# A nanobody against phosphoglycolate phosphatase

The target is phosphoglycolate phosphatase from an Acidobacteriota bacterium.

Target sequence: MQEITTQLKYDAIVFDLDGTLADTFPTVLRIFNRLMSPRMGREWNFEELVPYFGPPETVMFRNIFPEGTDLDEVSEEFYRLSREDGADIRPFGGIREIVDDLRKSGVRLGVYSGATTEAARIRISHAGMLELFEVVLGGDQVNNYKPHPEGLIRMISHFGVEPKSVLYIGDMVADIDAGRGAGAMTAAVTWGAGKKDELVSARPDFIVENPGRLREILF

Starting nanobody, numbered sequentially rather than by an antibody scheme: QVKLQESGGGLVQPGESLTLSCAVSVRFLIIDDLGWYRQAPGKQREMVASISLLGSTDYLDSVKGRFTVSRDNTKNTVKLQMNSLKPEDTAIYYCNARLDISGERYDYWGQGTQVTVSS

In silico complex, binder last:
């Protein structure tokens, strides 16, 4: 007797958000400027903000704004602006279709972002994909941010699966280092913020130059 | 939102066993700690057992060796195996889910299930 079985390549797929799932950086920069320009007296460009990226926004604000600033108030305004002014966020071309197909396959899906959990959920919702993910973990739910593996260890434990059966997909070296430190498989995408030569040097299990290639490693 | 639903309570004789189960319904969040609290009439609610996401456990001293907490992250359930039950274990047992976000603790509670051990 012959039985045809469908075998998923992975038990869980975890995505980074900014620069991986969706092209969020122009929107994030605009929202930060609406928040920061009145308080700092000038507009910031992307290159000025990049050194502050990585940690969640609450840490970012502490590093940018003067001592004594009401950071809770700043954070609440940031979330309000993110809800109001994020409608132009779109998935990278082809990504929505891939995530839809993964959802239909029954694989466990999550997002692990350096952003706060609330900011990440707002952006994923603007991209029209929030309901496709079982879990969204932000940097405010860990003690140690990327490249430390803590967040992915938490994701893997949440899914209750073996680390090697998980693929973490991201666009920055910190993503690759976090995934490897958690014992997961790693895929570096080249359409985000990370430079390809640096991503290659981080030795991910896969280098992915477009969503069609991403589909090849997932299905 | 986080929803918790207990089951498995009831009336038993001293020395008997019960298993409590709690179904956890949650979207988007990872729950750090799951556990069981109990409240007897006229007493404050007390922690009975807790289990972290990574499997670390903690127990009320009076139940150590008799009660075992376990967690199935795949099914999103937490269970309390209660062996060698005593009349002093009579209480309403509440399932609890706890997580920390930005250093602030959030607790979610079930409605409770009654455990009565005959005296």
């Amino acid at each position: 007797m012959q039985e045809i079985t469908t075998q998923l390549k992975y038990d869980a797929i975890v995505f980074d958000l900014d620069g991986t799932l969706a092209d969020t950086f122009p929107t994030v920069l605009r929202i930060f400027n609406r928040l920061m320009s009145p308080r700092m007296g000038r507009e910031w460009n992307f290159e000025e903000l990049v050194p502050y990226f990585g940690p969640p926004e609450t840490v970012m604000f502490r590093n940018i704004f003067p001592e004594g600033t009401d950071l809770d108030e700043v954070s609440e305004e940031f979330y309000r602006l993110s809800r109001e002014d994020g409608a132009d966020i779109r998935p990278f071309g082809g990504i929505r279709e891939i995530v839809d197909d993964l959802r239909k396959s029954g694989v466990r899906l999550g997002v692990y972002s350096g952003a706060t959990t609330e900011a990440a959920r707002i952006r994923i919702s603007h991209a029209g994909m929030l309901e496709l993910f079982e879990v969204v973990l932000g940097g405010d739910q860990v003690n140690n941010y990327k490249p430390h593996p803590e967040g992915l260890i938490r994701m893997i434990s949440h899914f209750g699966v073996e680390p090697k059966s998980v693929l973490y997909i991201g666009d920055m070296v910190a993503d690759i280092d976090a995934g490897r430190g958690a014992g997961a498989m790693t895929a570096a995408v080249t359409w985000g913020a990370g430079k390809k030569d640096e991503l290659v040097s981080a030795r991910p299990d896969f280098i992915v130059e477009n969503p069609g290639r991403l589909r090849e490693i997932l299905f | 939102q986080v929803k918790l639903q207990e089951s498995g309570g009831g009336l038993v004789q001293p020395g008997e066993s019960l298993t409590l189960s709690c179904a956890v319904s949650v979207r988007f969040l990872i729950i750090d700690d799951l556990g069981w609290y109990r409240q007897a009439p006229g007493k404050q609610r007390e922690m009975v057992a807790s289990i972290s996401l990574l499997g670390s456990t903690d127990y009320l001293d009076s139940v150590k060796g008799r009660f075992t907490v376990s967690r199935d992250n795949t099914k999103n359930t937490v269970k309390l195996q209660m062996n060698s039950l005593k009349p002093e274990d009579t209480a309403i047992y509440y399932c609890n889910a706890r997580l920390d976000i930005s250093g602030e603790r959030y607790d979610y509670w079930g409605q409770g299930t009654q455990v009565t051990v005959s005296s």

All structures and binding effects here are computed predictions, not measurements.

## The CDR2 and CDR1 contacts

We need a binder at least as good as the starting design, our first reference. Does the nanobody mutation Leu53Phe clear that bar?

Prediction: No, it falls far short. In CDR2, Leu53 rests against target Arg154 and Ser157. With phenylalanine, no reliable binding arrangement emerges, perhaps because the ring is too bulky for this helix surface.

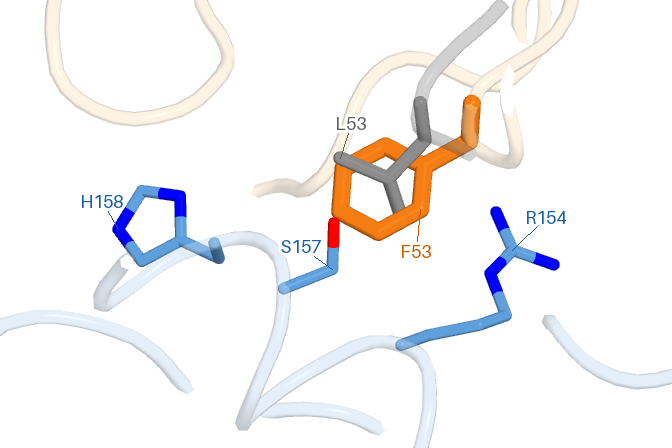
Leu53Phe, with the old side chain gray, the new one orange, and target Arg154, Ser157 and His158 blue. In every panel, a dashed line is a polar contact in that particular model; only those that persist from model to model count as bonds in the text.

Do Phe28Pro and Leu29Met together favour or disfavour binding?

Prediction: They strongly disfavour it. In CDR1, Phe28 lies against target Arg121 and Leu130 and forms backbone hydrogen bonds with target Glu134 and Val136, while Leu29 only grazes the surface. The candidate cannot be placed confidently. Proline lacks a backbone NH and could break that pairing, although neither mutation is tested alone.

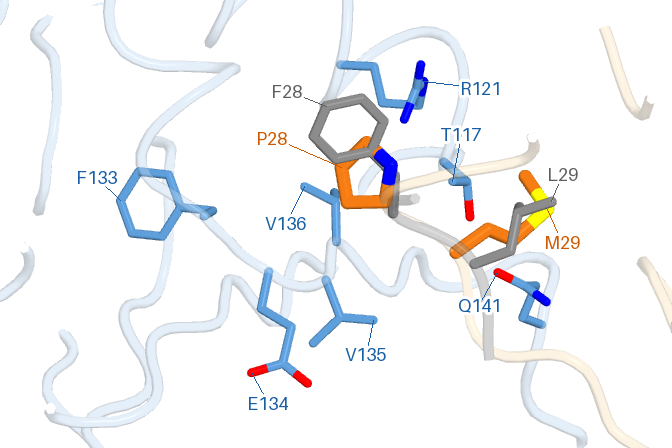
Phe28Pro and Leu29Met near target Arg121, Glu134 and Val136.

May I ask whether Leu53Trp reduces the binder's hold?

Prediction: Yes, the hold is reduced. Leucine's fit against target Arg154 and Ser157 gives way to an uncertain placement. Tryptophan is larger than phenylalanine yet costs less, so size alone cannot explain both results.

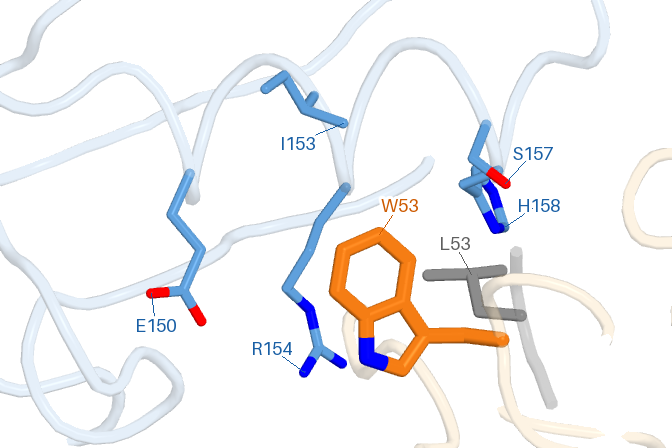
Leu53Trp near target Ile153, Arg154 and Ser157.

## CDR3 and position 30

Would Leu99Val hurt the binder's grip?

Prediction: No, binding should hold about steady. Leu99 in CDR3 has no lasting target contact, and valine merely brushes target Gln141, so little seems at stake in this exchange. The reference keeps leucine.

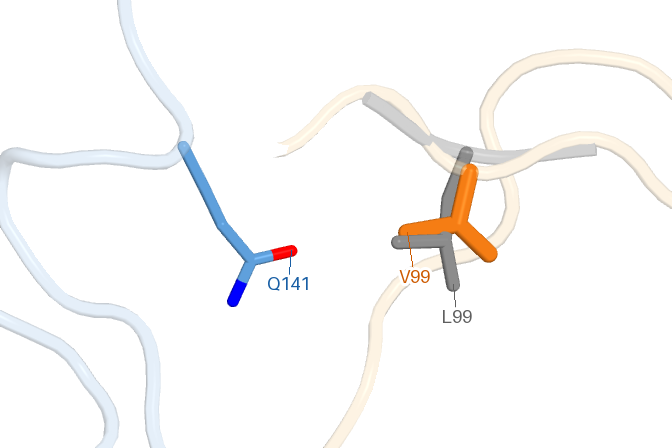
Leu99Val near target Gln141.

How does Ile101Arg change binding?

Prediction: It erodes binding severely. Ile101 lightly touches target Asp140 and Gln141. One might expect arginine to pair with the aspartate, but no convincing complex results. A long, charged side chain may be hard to accommodate here.

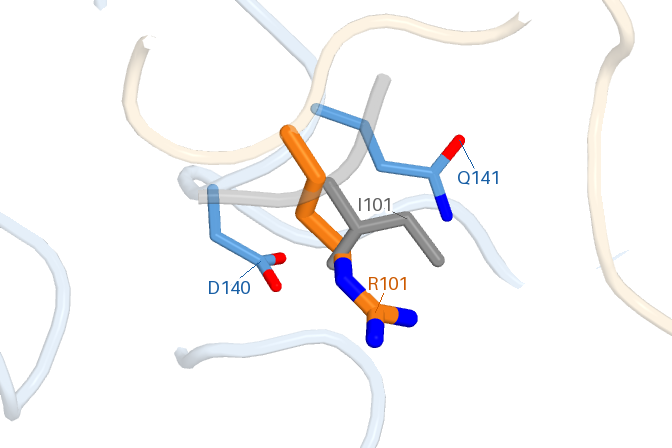
Ile101Arg beside target Asp140 and Gln141.

Is complex formation favoured or disfavoured by Ser102Asp?

Prediction: Favoured, and this candidate becomes the reference. Ser102 hydrogen-bonds to target Asp140 and also pairs with its backbone. Aspartate keeps only the backbone pairing, but now nestles against target Thr58 and hydrogen-bonds to it. That new partner plausibly outweighs the cost of bringing two acids close.

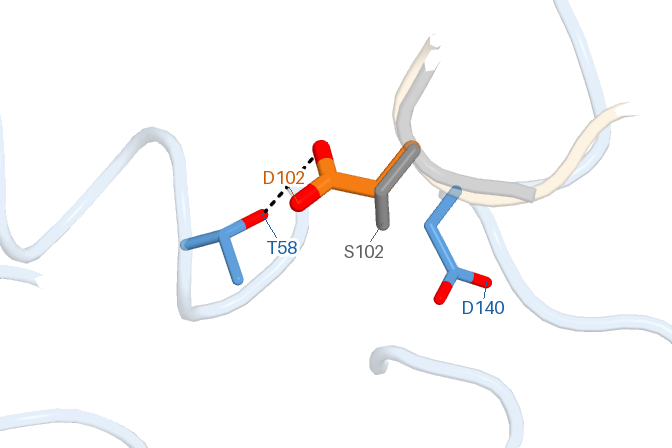
Ser102Asp with target Thr58 and Asp140.

Does Ile30Phe at least match this new reference?

Prediction: No, it falls far below it. Ile30 in CDR1 sits in a largely hydrophobic patch formed by target Val135, Leu137, Met155 and His158. Phenylalanine is hydrophobic too, yet leaves the binder without a dependable position, suggesting that shape matters.

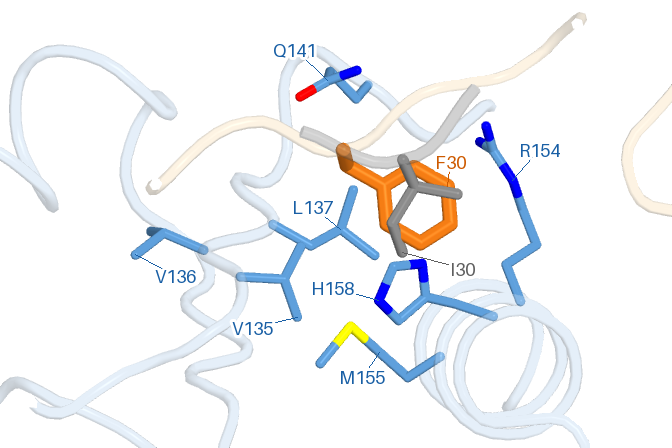
Ile30Phe among target Val135, Leu137, Met155 and His158.

What about Asp102Leu: does it favour or disfavour binding?

Prediction: It heavily disfavours binding. Leucine's side chain cannot hydrogen-bond to target Thr58 as aspartate can, and the complex becomes uncertain. This spot appears to need a polar partner.

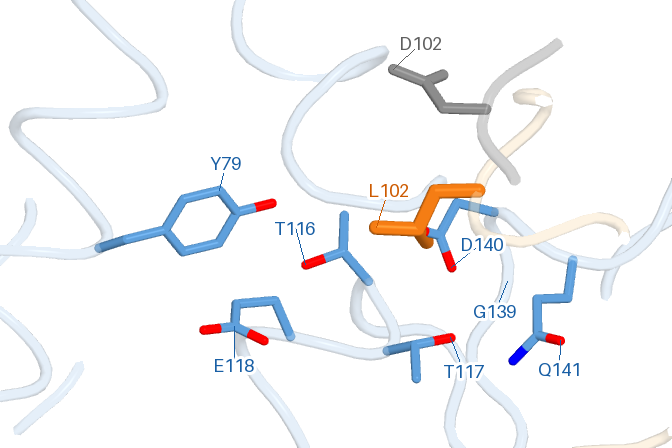
Asp102Leu, laid onto the earlier design's pose, near target Thr117, Asp140 and Gln141.

## Contacts across the three loops

Does Phe28Tyr loosen the binder's hold?

Prediction: No, the hold is essentially unaffected. Tyrosine preserves the packing against target Arg121 and Leu130 and the backbone bonds to Glu134 and Val136, so its hydroxyl seems tolerated. Binder Thr74 also gains contact with target Gly160, without evident benefit. The reference stays.

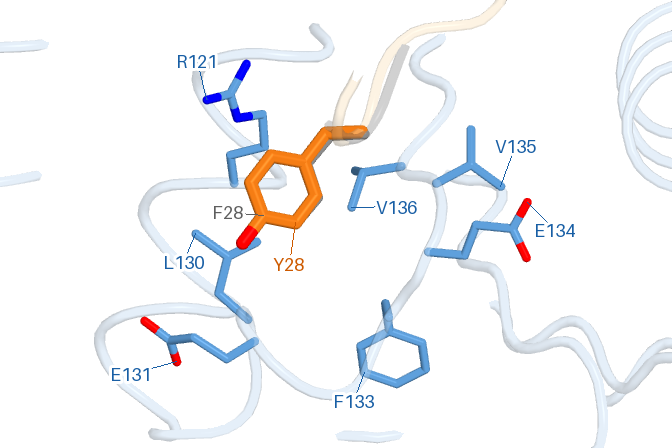
Phe28Tyr with target Arg121, Leu130, Glu134 and Val136.

Would Leu54Met weaken the grip?

Prediction: No, it should stay much the same. Leu54 in CDR2 skims target Ile153 and Ser157, whereas flexible methionine settles against both and against Arg154. More contact does not necessarily make a better design, and the mutation is left behind.

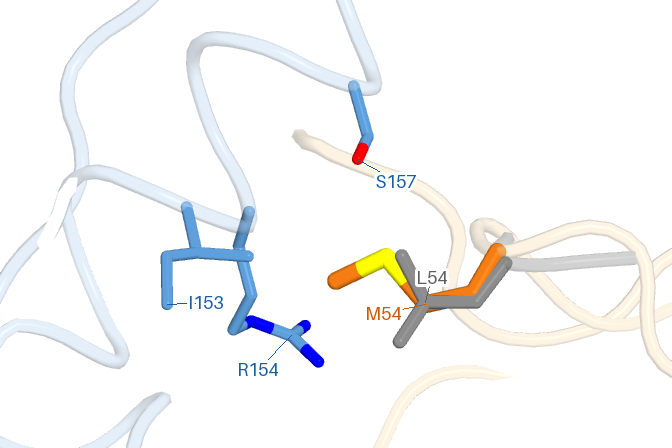
Leu54Met beside target Ile153, Arg154 and Ser157.

Briefly, what does Asp100Ile do to binding?

Prediction: It leaves binding roughly as is. Either residue at this CDR3 position makes only glancing contact with target Asp140 and Gln141, which may be why removing the charge matters little. Aspartate remains.

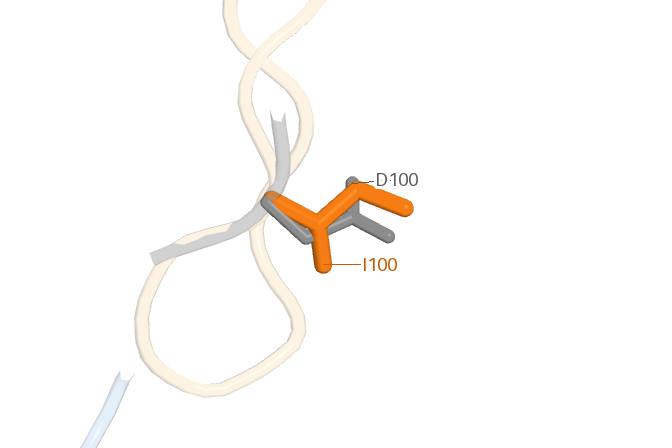
Asp100Ile, with no target residue close enough to draw.

Do Arg27Tyr and Leu54Phe together favour or disfavour complex formation?

Prediction: They disfavour it. Arg27 in CDR1 forms a salt bridge with target Glu131, while tyrosine finds no steady partner. Phe54 leans on target Ser157, and binder Phe28 loses its backbone bond to target Glu134. The CDR1 losses are a plausible cause, but the two effects cannot be separated.

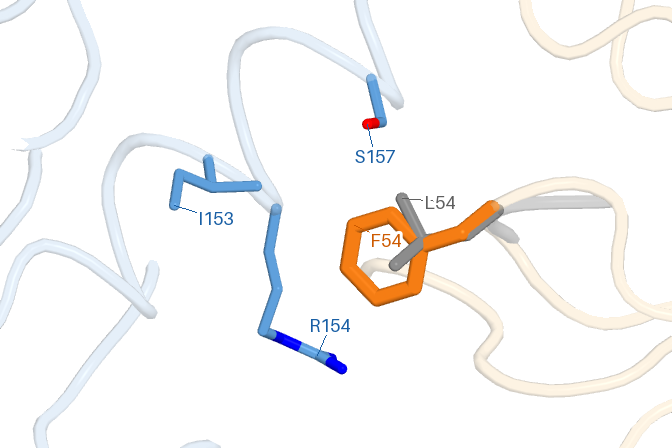
Leu54Phe near target Ile153, Arg154 and Ser157.

Does a candidate carrying Phe28Trp and Ile30Val reach the bar set by the reference?

Prediction: No, it misses by a wide margin. Phe28 and Ile30 cover the target's surface around Leu130, Val135 and Met155, and their replacements yield no trustworthy arrangement. Tryptophan may crowd its site, valine may underfill its own, or both.

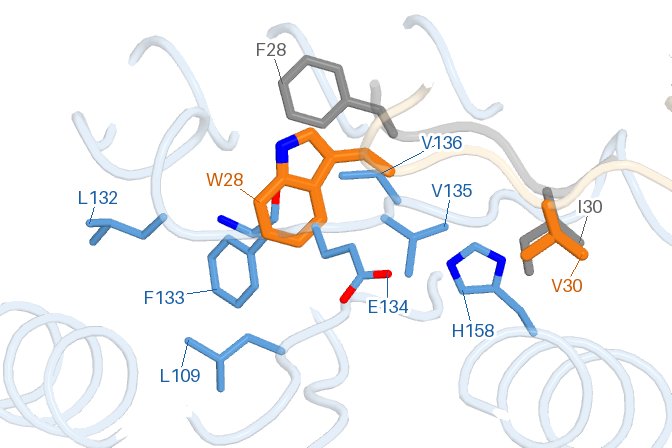
Phe28Trp and Ile30Val, laid onto the earlier design's pose, near target Glu134, Val135, Val136 and His158.

Would you say Arg27Trp with Asp32Glu favours or disfavours binding?

Prediction: The pair sharply disfavours it. Both CDR1 positions form salt bridges, Arg27 with target Glu131 and Asp32 with target Arg154. Tryptophan removes one charge, and glutamate extends the other by a carbon. With no reliable structure for the candidate, either could be responsible.

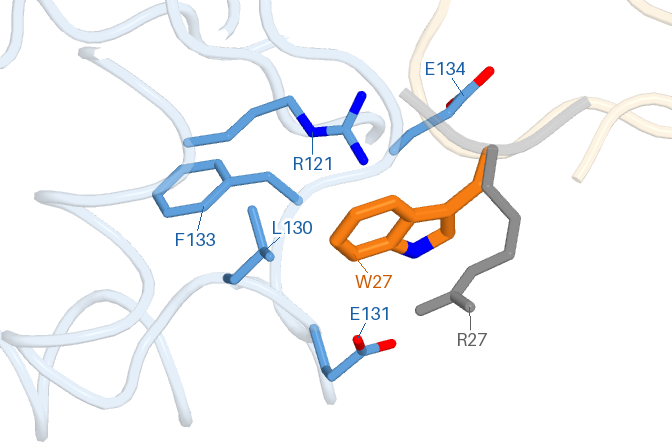
Arg27Trp, laid onto the earlier design's pose, near target Leu130 and Glu131.

Do Ile30Met and Asp102His reduce how well the binder holds on?

Prediction: Yes, the hold is greatly reduced. They replace the residues facing the target's Val135 patch and its Thr58, and the binder's placement becomes doubtful. Both positions have already proved sensitive, so neither mutation can take sole blame.

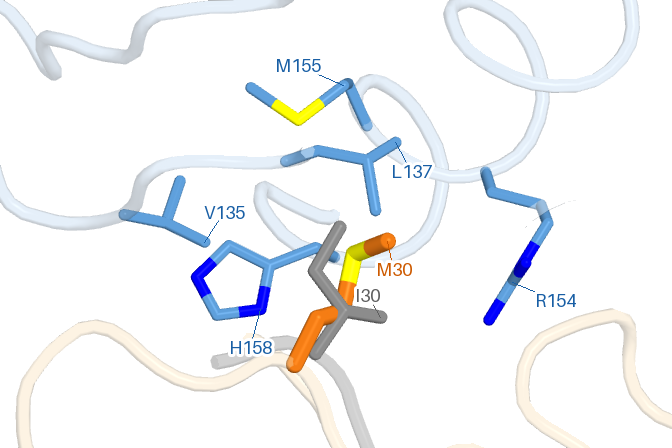
Ile30Met among target Val135, Leu137, Met155 and His158.

Would Phe28Tyr combined with Ile101Phe hurt the grip?

Prediction: No, it would improve it, and both mutations enter the reference. Tyr28 keeps phenylalanine's contacts. Ile101 by now rests against target Gln141, and Phe101 reaches target Thr117 as well, although binder Ile30 loses contact with target Leu137. Since Phe28Tyr alone changes little, the broad ring at 101 probably supplies the gain.

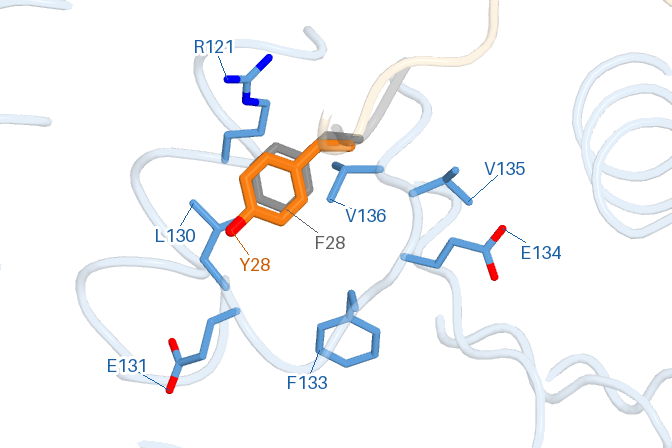
Phe28Tyr near target Arg121, Leu130, Glu131 and Val136.

How, in short, do Arg27Tyr and Leu53Phe change binding?

Prediction: They erode it badly. Arg27 now only brushes target Glu131, while Leu53 still lies against target Arg154 and Ser157. The candidate has no well-defined placement. Leu53Phe is the likelier cause, given its earlier effect alone, though tyrosine may contribute.

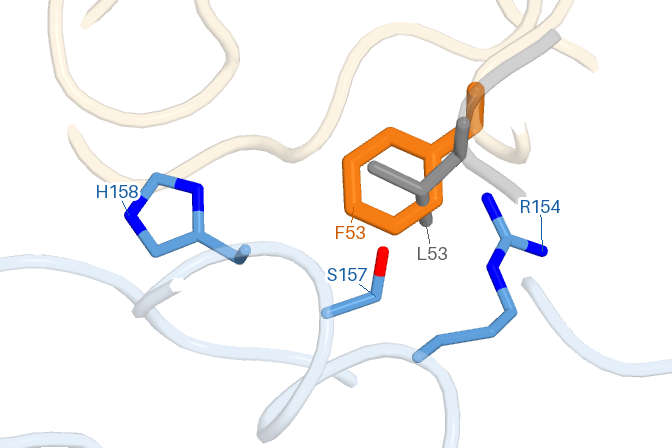
Leu53Phe beside target Arg154, Ser157 and His158.

Is formation of the complex favoured or disfavoured by Leu99Asn?

Prediction: Favoured, and the mutation joins the reference. Leucine has no steady target partner, and the polar asparagine just grazes target Gln141. Valine does likewise without benefit, so the contacts do not explain this gain.

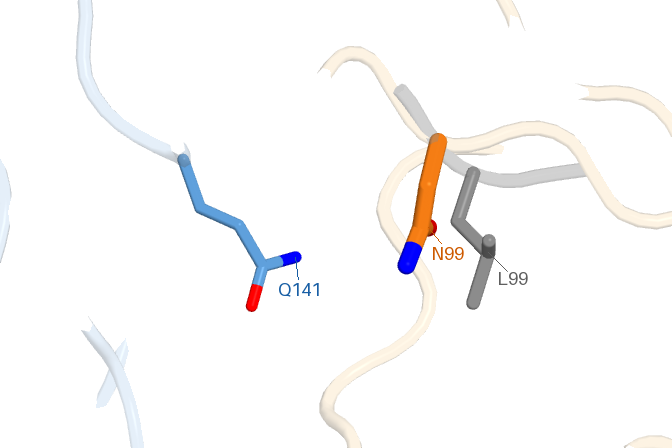
Leu99Asn near target Gln141.

## The interface as a whole

The best design carries Phe28Tyr, Leu99Asn, Ile101Phe and Ser102Asp. It is predicted to be far better than the start, with moderate confidence in its modelled interface.

Final sequence: QVKLQESGGGLVQPGESLTLSCAVSVRYLIIDDLGWYRQAPGKQREMVASISLLGSTDYLDSVKGRFTVSRDNTKNTVKLQMNSLKPEDTAIYYCNARNDFDGERYDYWGQGTQVTVSS

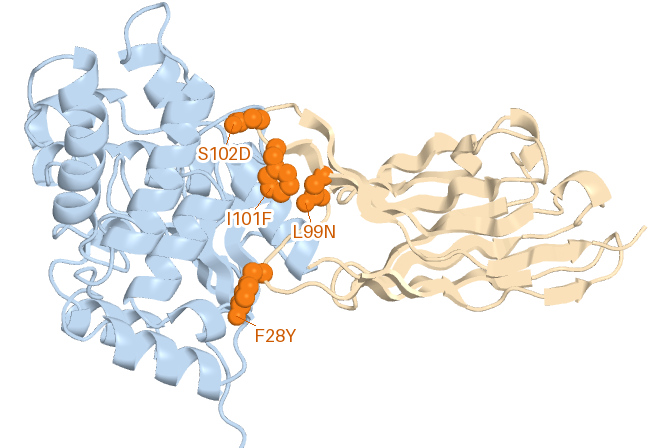
The final complex, with the target pale blue, the binder pale orange, and side chains that differ from the start as orange spheres.

What, then, does this target want? In CDR1, the predictions favour phenylalanine or tyrosine at 28, lying against target Leu130 with its backbone paired to Val136. They favour keeping isoleucine at 30 for the hydrophobic patch and aspartate at 32 opposite target Arg154. Binder Leu53 and framework Asn73, which is never varied, engage the target helix around Ser157 and His158.

In CDR3, they favour phenylalanine at 101 against target Gln141, aspartate at 102 bonding to target Thr58 and, for unclear reasons, asparagine at 99. Binder positions 54 and 100 tolerate some change.

They argue against phenylalanine or tryptophan at 53, phenylalanine at 30, arginine at 101 and leucine at 102. Proline or tryptophan at 28 and aromatic residues at 27 also look risky, though that evidence comes only from paired mutations.